Side-chain replacements in a nanobody against an HTH cro/C1-type domain

Target, an HTH cro/C1-type domain-containing protein from Desulfovibrionaceae: MQYCEPVHTITPTRQDRCRAWLIERRIVFKDLAADAGMSKTTLSNIIAGRRATPDHIRNLIALGVPAELLPEPREPGKPGPKRRSRIRQS

Starting nanobody: EVQLVESGGGLVQPGGSLRLSCAASGSIEGIALMAWYRQAPGKGRELVAGIIIDGSTNYADSVKGRFTISRDNAKNTLYLQMNSLRPEDTAVYYCAFRPPLTVLSESSRYWGQGTLVTVSS

Folding the sequences together gives this model.
Amino acid sequence: MQYCEPVHTITPTRQDRCRAWLIERRIVFKDLAADAGMSKTTLSNIIAGRRATPDHIRNLIALGVPAELLPEPREPGKPGPKRRSRIRQS
Amino acid sequence: EVQLVESGGGLVQPGGSLRLSCAASGSIEGIALMAWYRQAPGKGRELVAGIIIDGSTNYADSVKGRFTISRDNAKNTLYLQMNSLRPEDTAVYYCAFRPPLTVLSESSRYWGQGTLVTVSS
């Protein structure tokens, strides 16, 4: 008797659902990016969750992208403040 | 329903300025983006500048610092101030008022007839 996990237990990621939503509505990726004030690369990074710039997320929502298909807004990482070197001690 | 009437196109020398206007009549409820697009001969239509319903403004990189989009809500009019014009800005400019992406009907988008801008010596 052989058993494989049912395919139906695989849940699409949020990113997968977002991309499917765009395809279903025939939304051209480069046009959405331009309308939202960002590059195609930035839009791809937002959908993947690698970036979540609040202004970009707000623009996408205002254009009609469902909020649940986008990452939670977060500020881009800032370079940390430079600090004076400390002498290492052993 | 919305009707869009564009004006302000014409012939101008490089370095010159033009101001495009787009007067909207009727209700603009349900509009998510008010924008200017342009289409140069042999090229696709591209966004020039837009105002999203939340007030954010967006510009194509090629026009940043030279073009300014604005609107007058009391007059239902969208403007594009074009400064420091270059020959590559030559195109037919279109005003568009577009619904949210949740609306699937292409017939719910409102376009003007276009106004020609020619930048030439």

The site is mostly helical. On the target, it combines nonpolar W21, I27, L32, A62 and L63, acidic D31, D35 and D55, basic R25 and R58, polar N59, and exposed backbone around A34 to G37 and G64. Numbering runs sequentially along each chain.

The structures and binding effects described here may be plausible, but all are computed and none is measured. Each mutant is made from, and compared with, the working design, the best nanobody so far.

What happens with I52T in CDR2 and L104V in CDR3?

Prediction: The mutant is expected to be a weaker binder. Nanobody I52 rests against target N59, A62 and L63, and L104 against target R25. Both replacements remove nonpolar surface, which may loosen the fit, but the mutant has no reliable pose to show this.

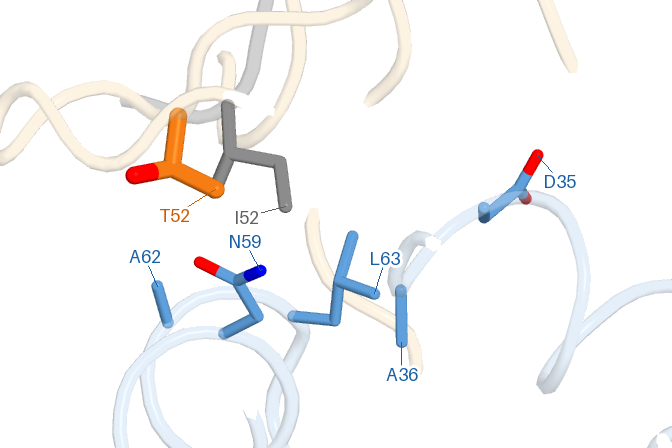
I52T is shown with target N59, A62 and L63, with the old side chain gray, the new one orange and target residues blue. Dashes in these pictures mark polar contacts in a single prediction; the text follows the consensus of the predictions, so the two can differ.

How do S56W and N58I, both in CDR2, affect the complex?

Prediction: They are predicted to destabilize it. Nanobody S56 hydrogen-bonds to target N59, and N58 to the backbone of target D35. The new tryptophan lies against target D55, R58 and N59, and the isoleucine against D35 and G37. Both hydrogen bonds disappear, and the added packing apparently fails to compensate.

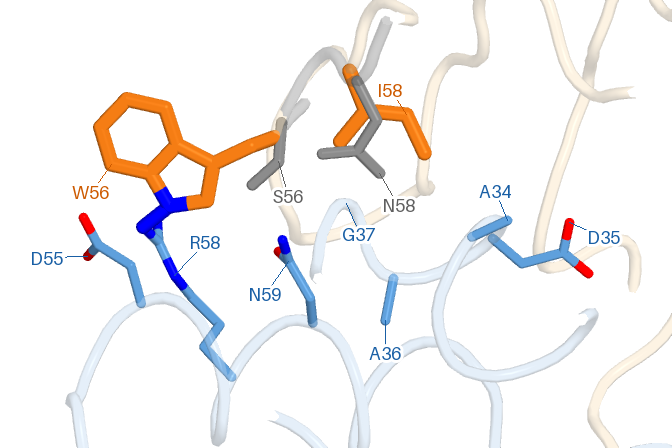
S56W and N58I appear with target D35, G37, D55, R58 and N59.

What about L33I in CDR1 with I52V?

Prediction: Predicted affinity decreases. Nanobody L33 touches target D35 and L63, and I52 also meets target L63. Moving a branch and removing a carbon could disturb this shared packing, though the new contacts are uncertain.

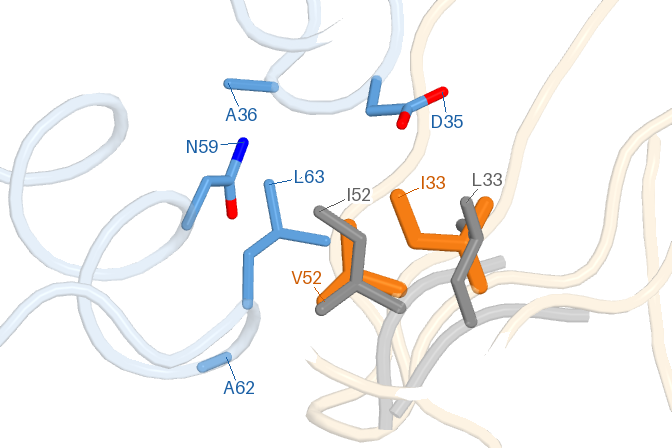
L33I and I52V are drawn near target D35, A62 and L63.

What follows from A32Y in CDR1 and R98Y in CDR3?

Prediction: The modelled interface deteriorates sharply, leaving no dependable pose. Nanobody A32 only grazes target A62 and L63, while R98 forms a salt bridge with target D35. Tyrosine cannot supply that charge and might crowd position 32; either could contribute.

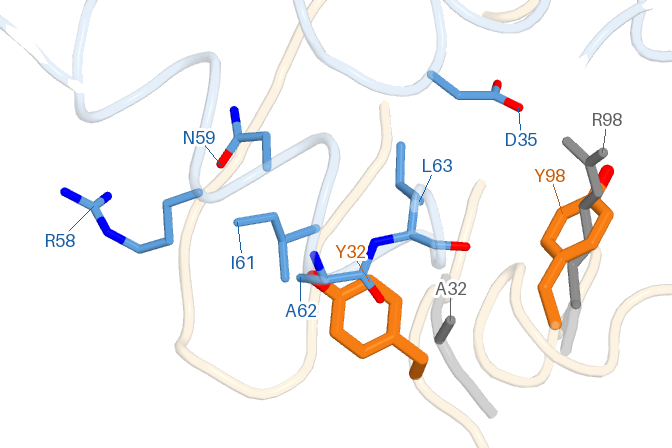
A32Y and R98Y are overlaid on the working design's pose, near target D35, A62 and L63.

What does I52V do alone?

Prediction: Predicted affinity is lower, and the pose is again uncertain. Valine keeps isoleucine's branching but is one carbon shorter, suggesting that nanobody position 52 needs the full reach to meet target N59, A62 and L63.

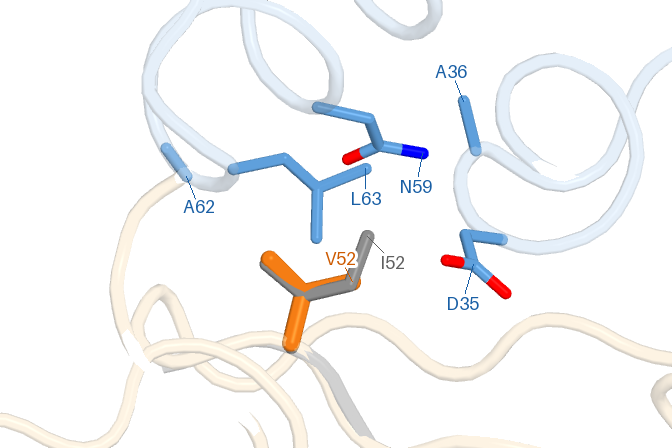
I52V is shown beside target N59, A62 and L63.

How does L101W in CDR3 fare?

Prediction: It is expected to make a weaker binder. Nanobody L101 nestles against target I27, L63 and G64, with a backbone-to-backbone hydrogen bond to L63. Tryptophan keeps that bond and the I27 contact, reaches target D31 and L32, and hydrogen-bonds to D35. It gives up packing against L63 and G64, so leucine's fit may matter more than extra reach.

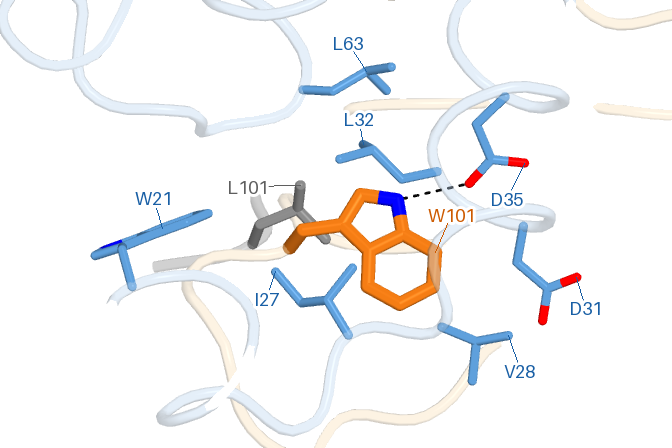
L101W appears among target I27, D31, L32, D35 and L63.

What is the effect of S56T with N58S?

Prediction: Predicted affinity falls steeply, and the mutant cannot be placed reliably. Both nanobody positions stay polar, but serine may be too short to reach the target D35 backbone, and threonine's methyl could disturb the bond to target N59.

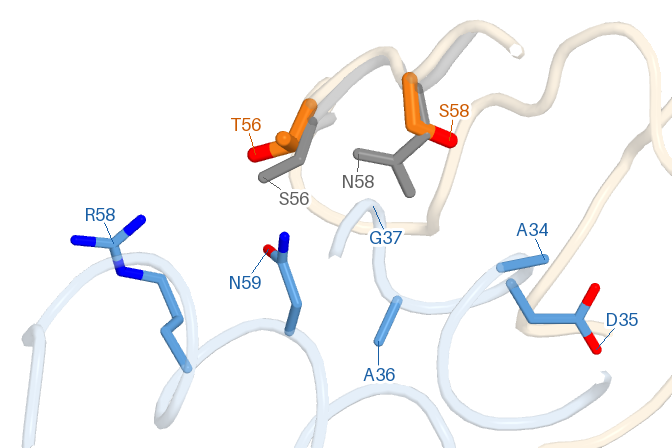
S56T and N58S are overlaid on the working design's pose, near target D35 and N59.

What happens when L33I is paired with L101I?

Prediction: The pair is predicted to destabilize the complex greatly. Both nanobody leucines contact target L63. Isoleucine has the same size but branches nearer the backbone, which may spoil their fit; no trustworthy pose is available to check.

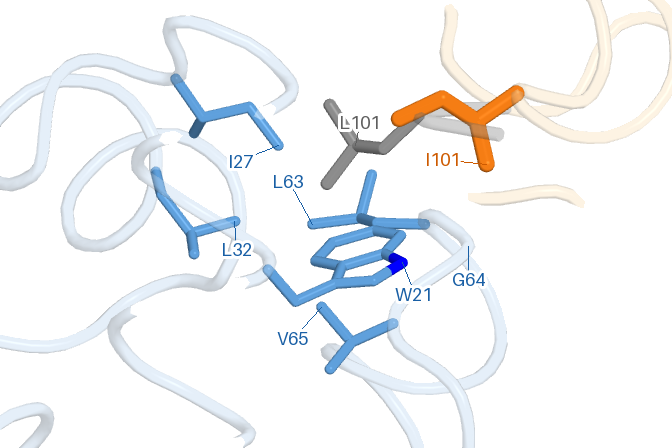
L101I is overlaid on the working design's pose, near target I27, L63 and G64.

What about A32V with P100W in CDR3?

Prediction: This mutant is expected to be a much weaker binder. Nanobody A32 and P100 both sit at the fringe of target L63. With the pose unresolved, crowding and the loss of proline's loop constraint are only possible explanations.

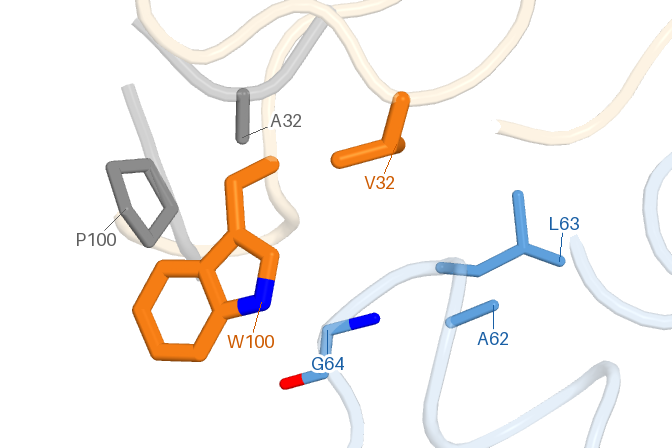
A32V and P100W are drawn with target A62, L63 and G64.

How does T102K in CDR3 affect binding?

Prediction: Predicted affinity decreases. Nanobody T102 skims target W21, R25 and G64, whereas lysine settles against G64. That contact does not explain the loss, although a positive charge near target R25 could be unfavorable.

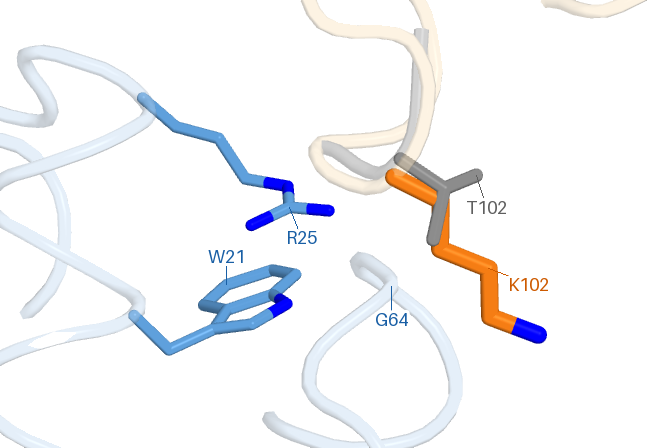
T102K is shown near target W21, R25 and G64.

What follows from A32Y with D54W in CDR2?

Prediction: The modelled interface deteriorates greatly, with no clear pose. Nanobody D54 lies against target A62, which A32 brushes. Two aromatic rings may be too bulky here, but their effects cannot be separated.

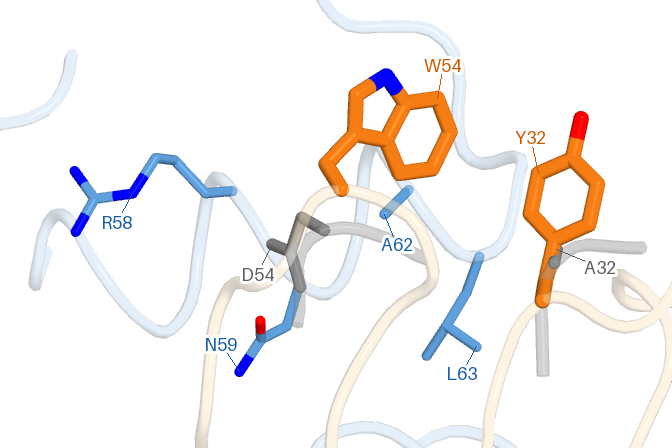
A32Y and D54W appear beside target A62 and L63.

How do T102V and L104Y fare together?

Prediction: Predicted affinity is lower. Near target R25, nanobody position 102 loses its hydroxyl and position 104 gains a ring. Tyrosine can stack against arginine, but the pose is too uncertain to show this or explain the decline.

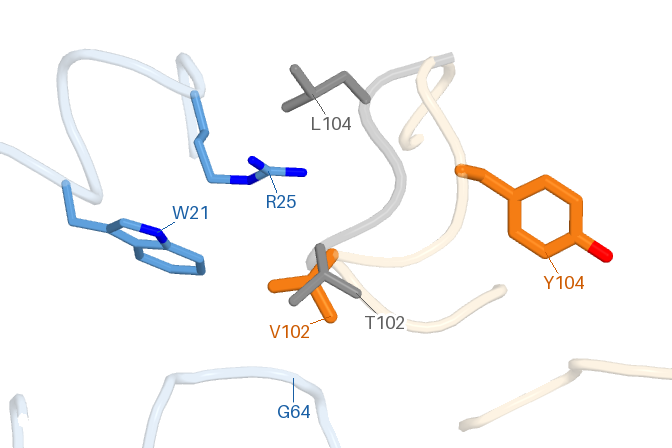
T102V and L104Y are drawn with target W21, R25 and G64.

What does L101I do alone?

Prediction: It is predicted to destabilize the complex, and the new contacts are unresolved. Size and hydrophobicity are essentially unchanged, so shape probably matters against target I27, L63 and G64. The loss is smaller than with L33I included, suggesting that replacement also carries a cost.

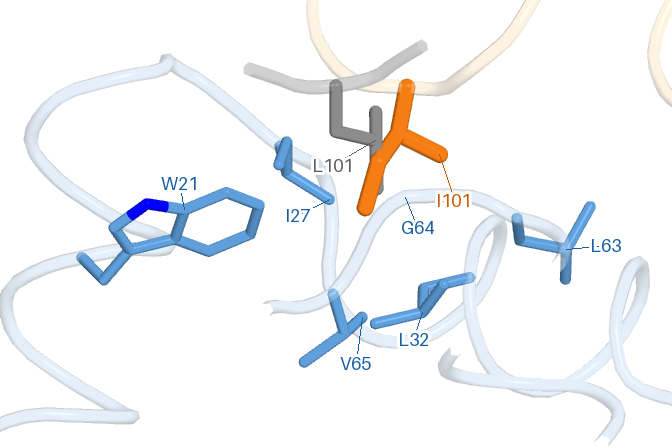
L101I is shown among target W21, I27, L63 and G64.

What is the effect of N58H?

Prediction: The modelled interface improves. Histidine keeps asparagine's hydrogen bond to the target D35 backbone and its contact with G37, adds a bond to the A34 backbone, and leans on A36. A flat, polar ring seems well suited to this exposed backbone. Nanobody L101 also gains target W21, while A32 takes over from L33 against target L63. N58H enters the working design.

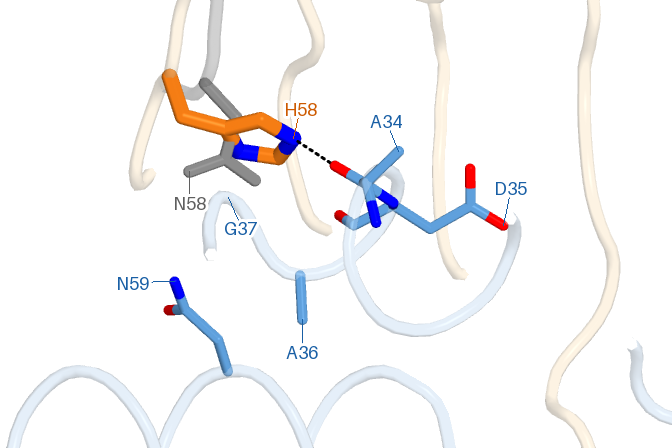
N58H appears beside target A34, D35, A36 and G37.

What happens with R98M and L101M?

Prediction: The mutant is expected to be a weaker binder. Nanobody M101 keeps leucine's contacts and adds target L32, but uncharged M98 loses the salt bridge and scarcely reaches target D35. Nanobody D54 also leaves target A62. The missing salt bridge is a likely cause, though it is not tested alone.

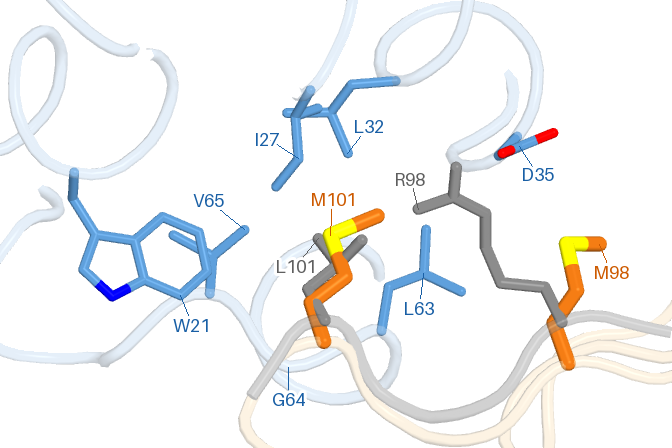
R98M and L101M are drawn with target I27, L32, D35 and L63.

How does S56N fare with S105G in CDR3?

Prediction: Predicted affinity increases. Where serine hydrogen-bonds to target N59, asparagine both lies against it and makes a hydrogen bond involving backbone. Nanobody position 105 has no lasting target contact either way, though glycine could relax the loop, so credit is uncertain. Nanobody H58 trades its bond to target A34 for packing against D35, and A32 and D54 lose contacts. Both replacements are kept.

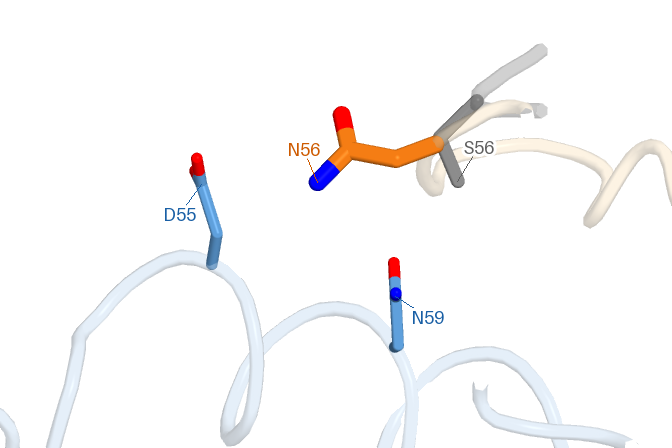
S56N is shown with target D55 and N59.

What about L33T with R109N in CDR3?

Prediction: Predicted affinity is far lower. In the working design, nanobody R109 forms a salt bridge with target D35, and L33 touches the same residue. Asparagine makes no sustained target contact, and threonine meets target L63 instead. Nanobody R98 gains packing against D35, but H58 and L101 lose some of theirs. Uncovering target D35 plausibly contributes to the loss.

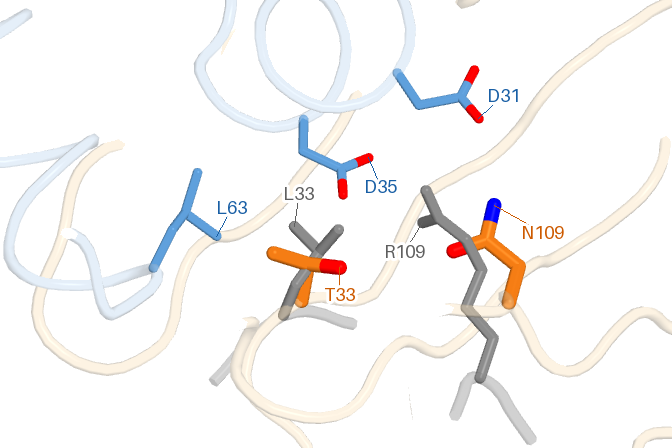
L33T and R109N appear near target D31, D35 and L63.

What follows from G55A in CDR2 with R109Y?

Prediction: The pair is predicted to stabilize the complex. Nanobody G55 hardly meets the target, whereas alanine's methyl rests against target R58. Tyrosine replaces the salt bridge to target D35 with a hydrogen bond and packing, so position 109 apparently need not be charged. Either replacement could supply the gain, and both are carried forward.

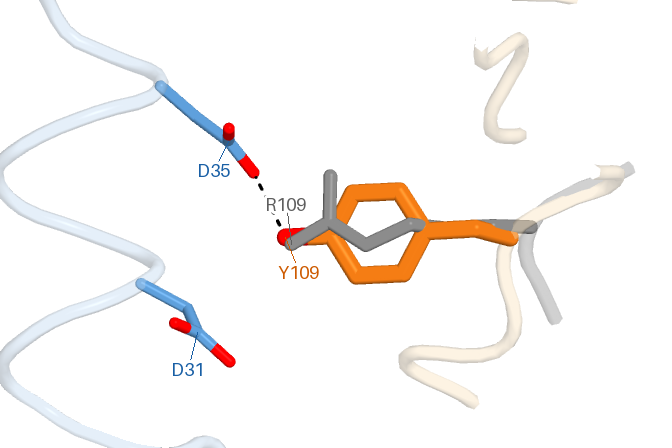
R109Y is drawn beside target D31 and D35.

How do D54N and Y109K affect binding?

Prediction: Predicted affinity is about the same. Nanobody D54 now has no stable target contact, while asparagine makes a hydrogen bond involving backbone with target R58. Lysine exchanges tyrosine's hydrogen bond and packing for a salt bridge with target D35. The changes may be neutral or may cancel, and neither is kept.

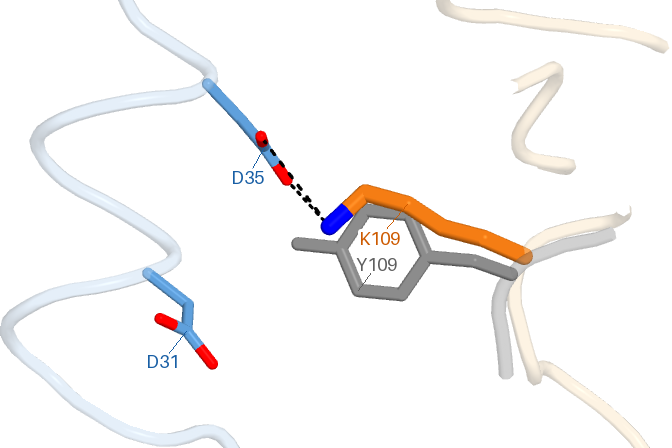
Y109K is shown with target D31 and D35.

The best design overall carries G55A, S56N, N58H, S105G and R109Y. It has a confidently modelled interface and is expected to be a much stronger binder than the starting nanobody.

Final nanobody: EVQLVESGGGLVQPGGSLRLSCAASGSIEGIALMAWYRQAPGKGRELVAGIIIDANTHYADSVKGRFTISRDNAKNTLYLQMNSLRPEDTAVYYCAFRPPLTVLGESSYYWGQGTLVTVSS

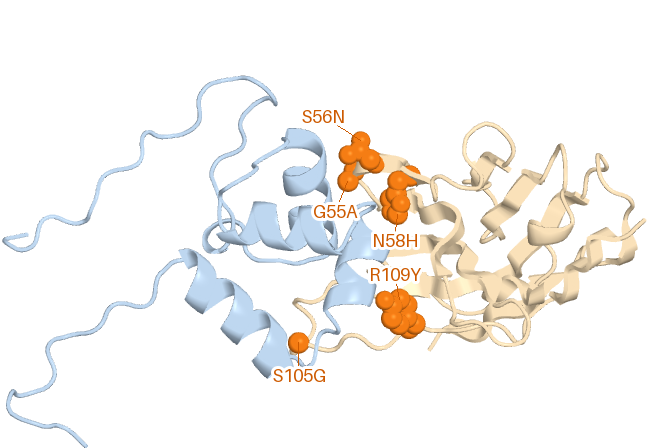
The final complex shows the target in pale blue, the nanobody in pale orange and the replaced side chains as orange spheres.

The predictions favor a binder that surrounds target D35. Nanobody R98 supplies a salt bridge, framework Y37 a hydrogen bond and L33 packing, while position 109 suits a long side chain that can bond to the carboxylate, such as tyrosine, lysine or arginine. Along target A34 to G37, framework L47 provides nonpolar contact and H58 combines packing with a backbone hydrogen bond.

Around target L63, they favor precise aliphatic shapes: isoleucine at nanobody position 52, and leucine at 101, which also reaches target W21 and I27 and pairs its backbone with L63. The favored design also places a small alanine at 55 against target R58 and a polar asparagine at 56 against target N59.

The predictions argue against shortening nanobody I52, changing L101 to isoleucine or tryptophan, and placing lysine at 102. On evidence from paired replacements only, they also discourage removing the charge at 98, changing L33, using isoleucine or serine at 58, shortening 109 to asparagine, and adding bulk at 32, 54, 56 or 100.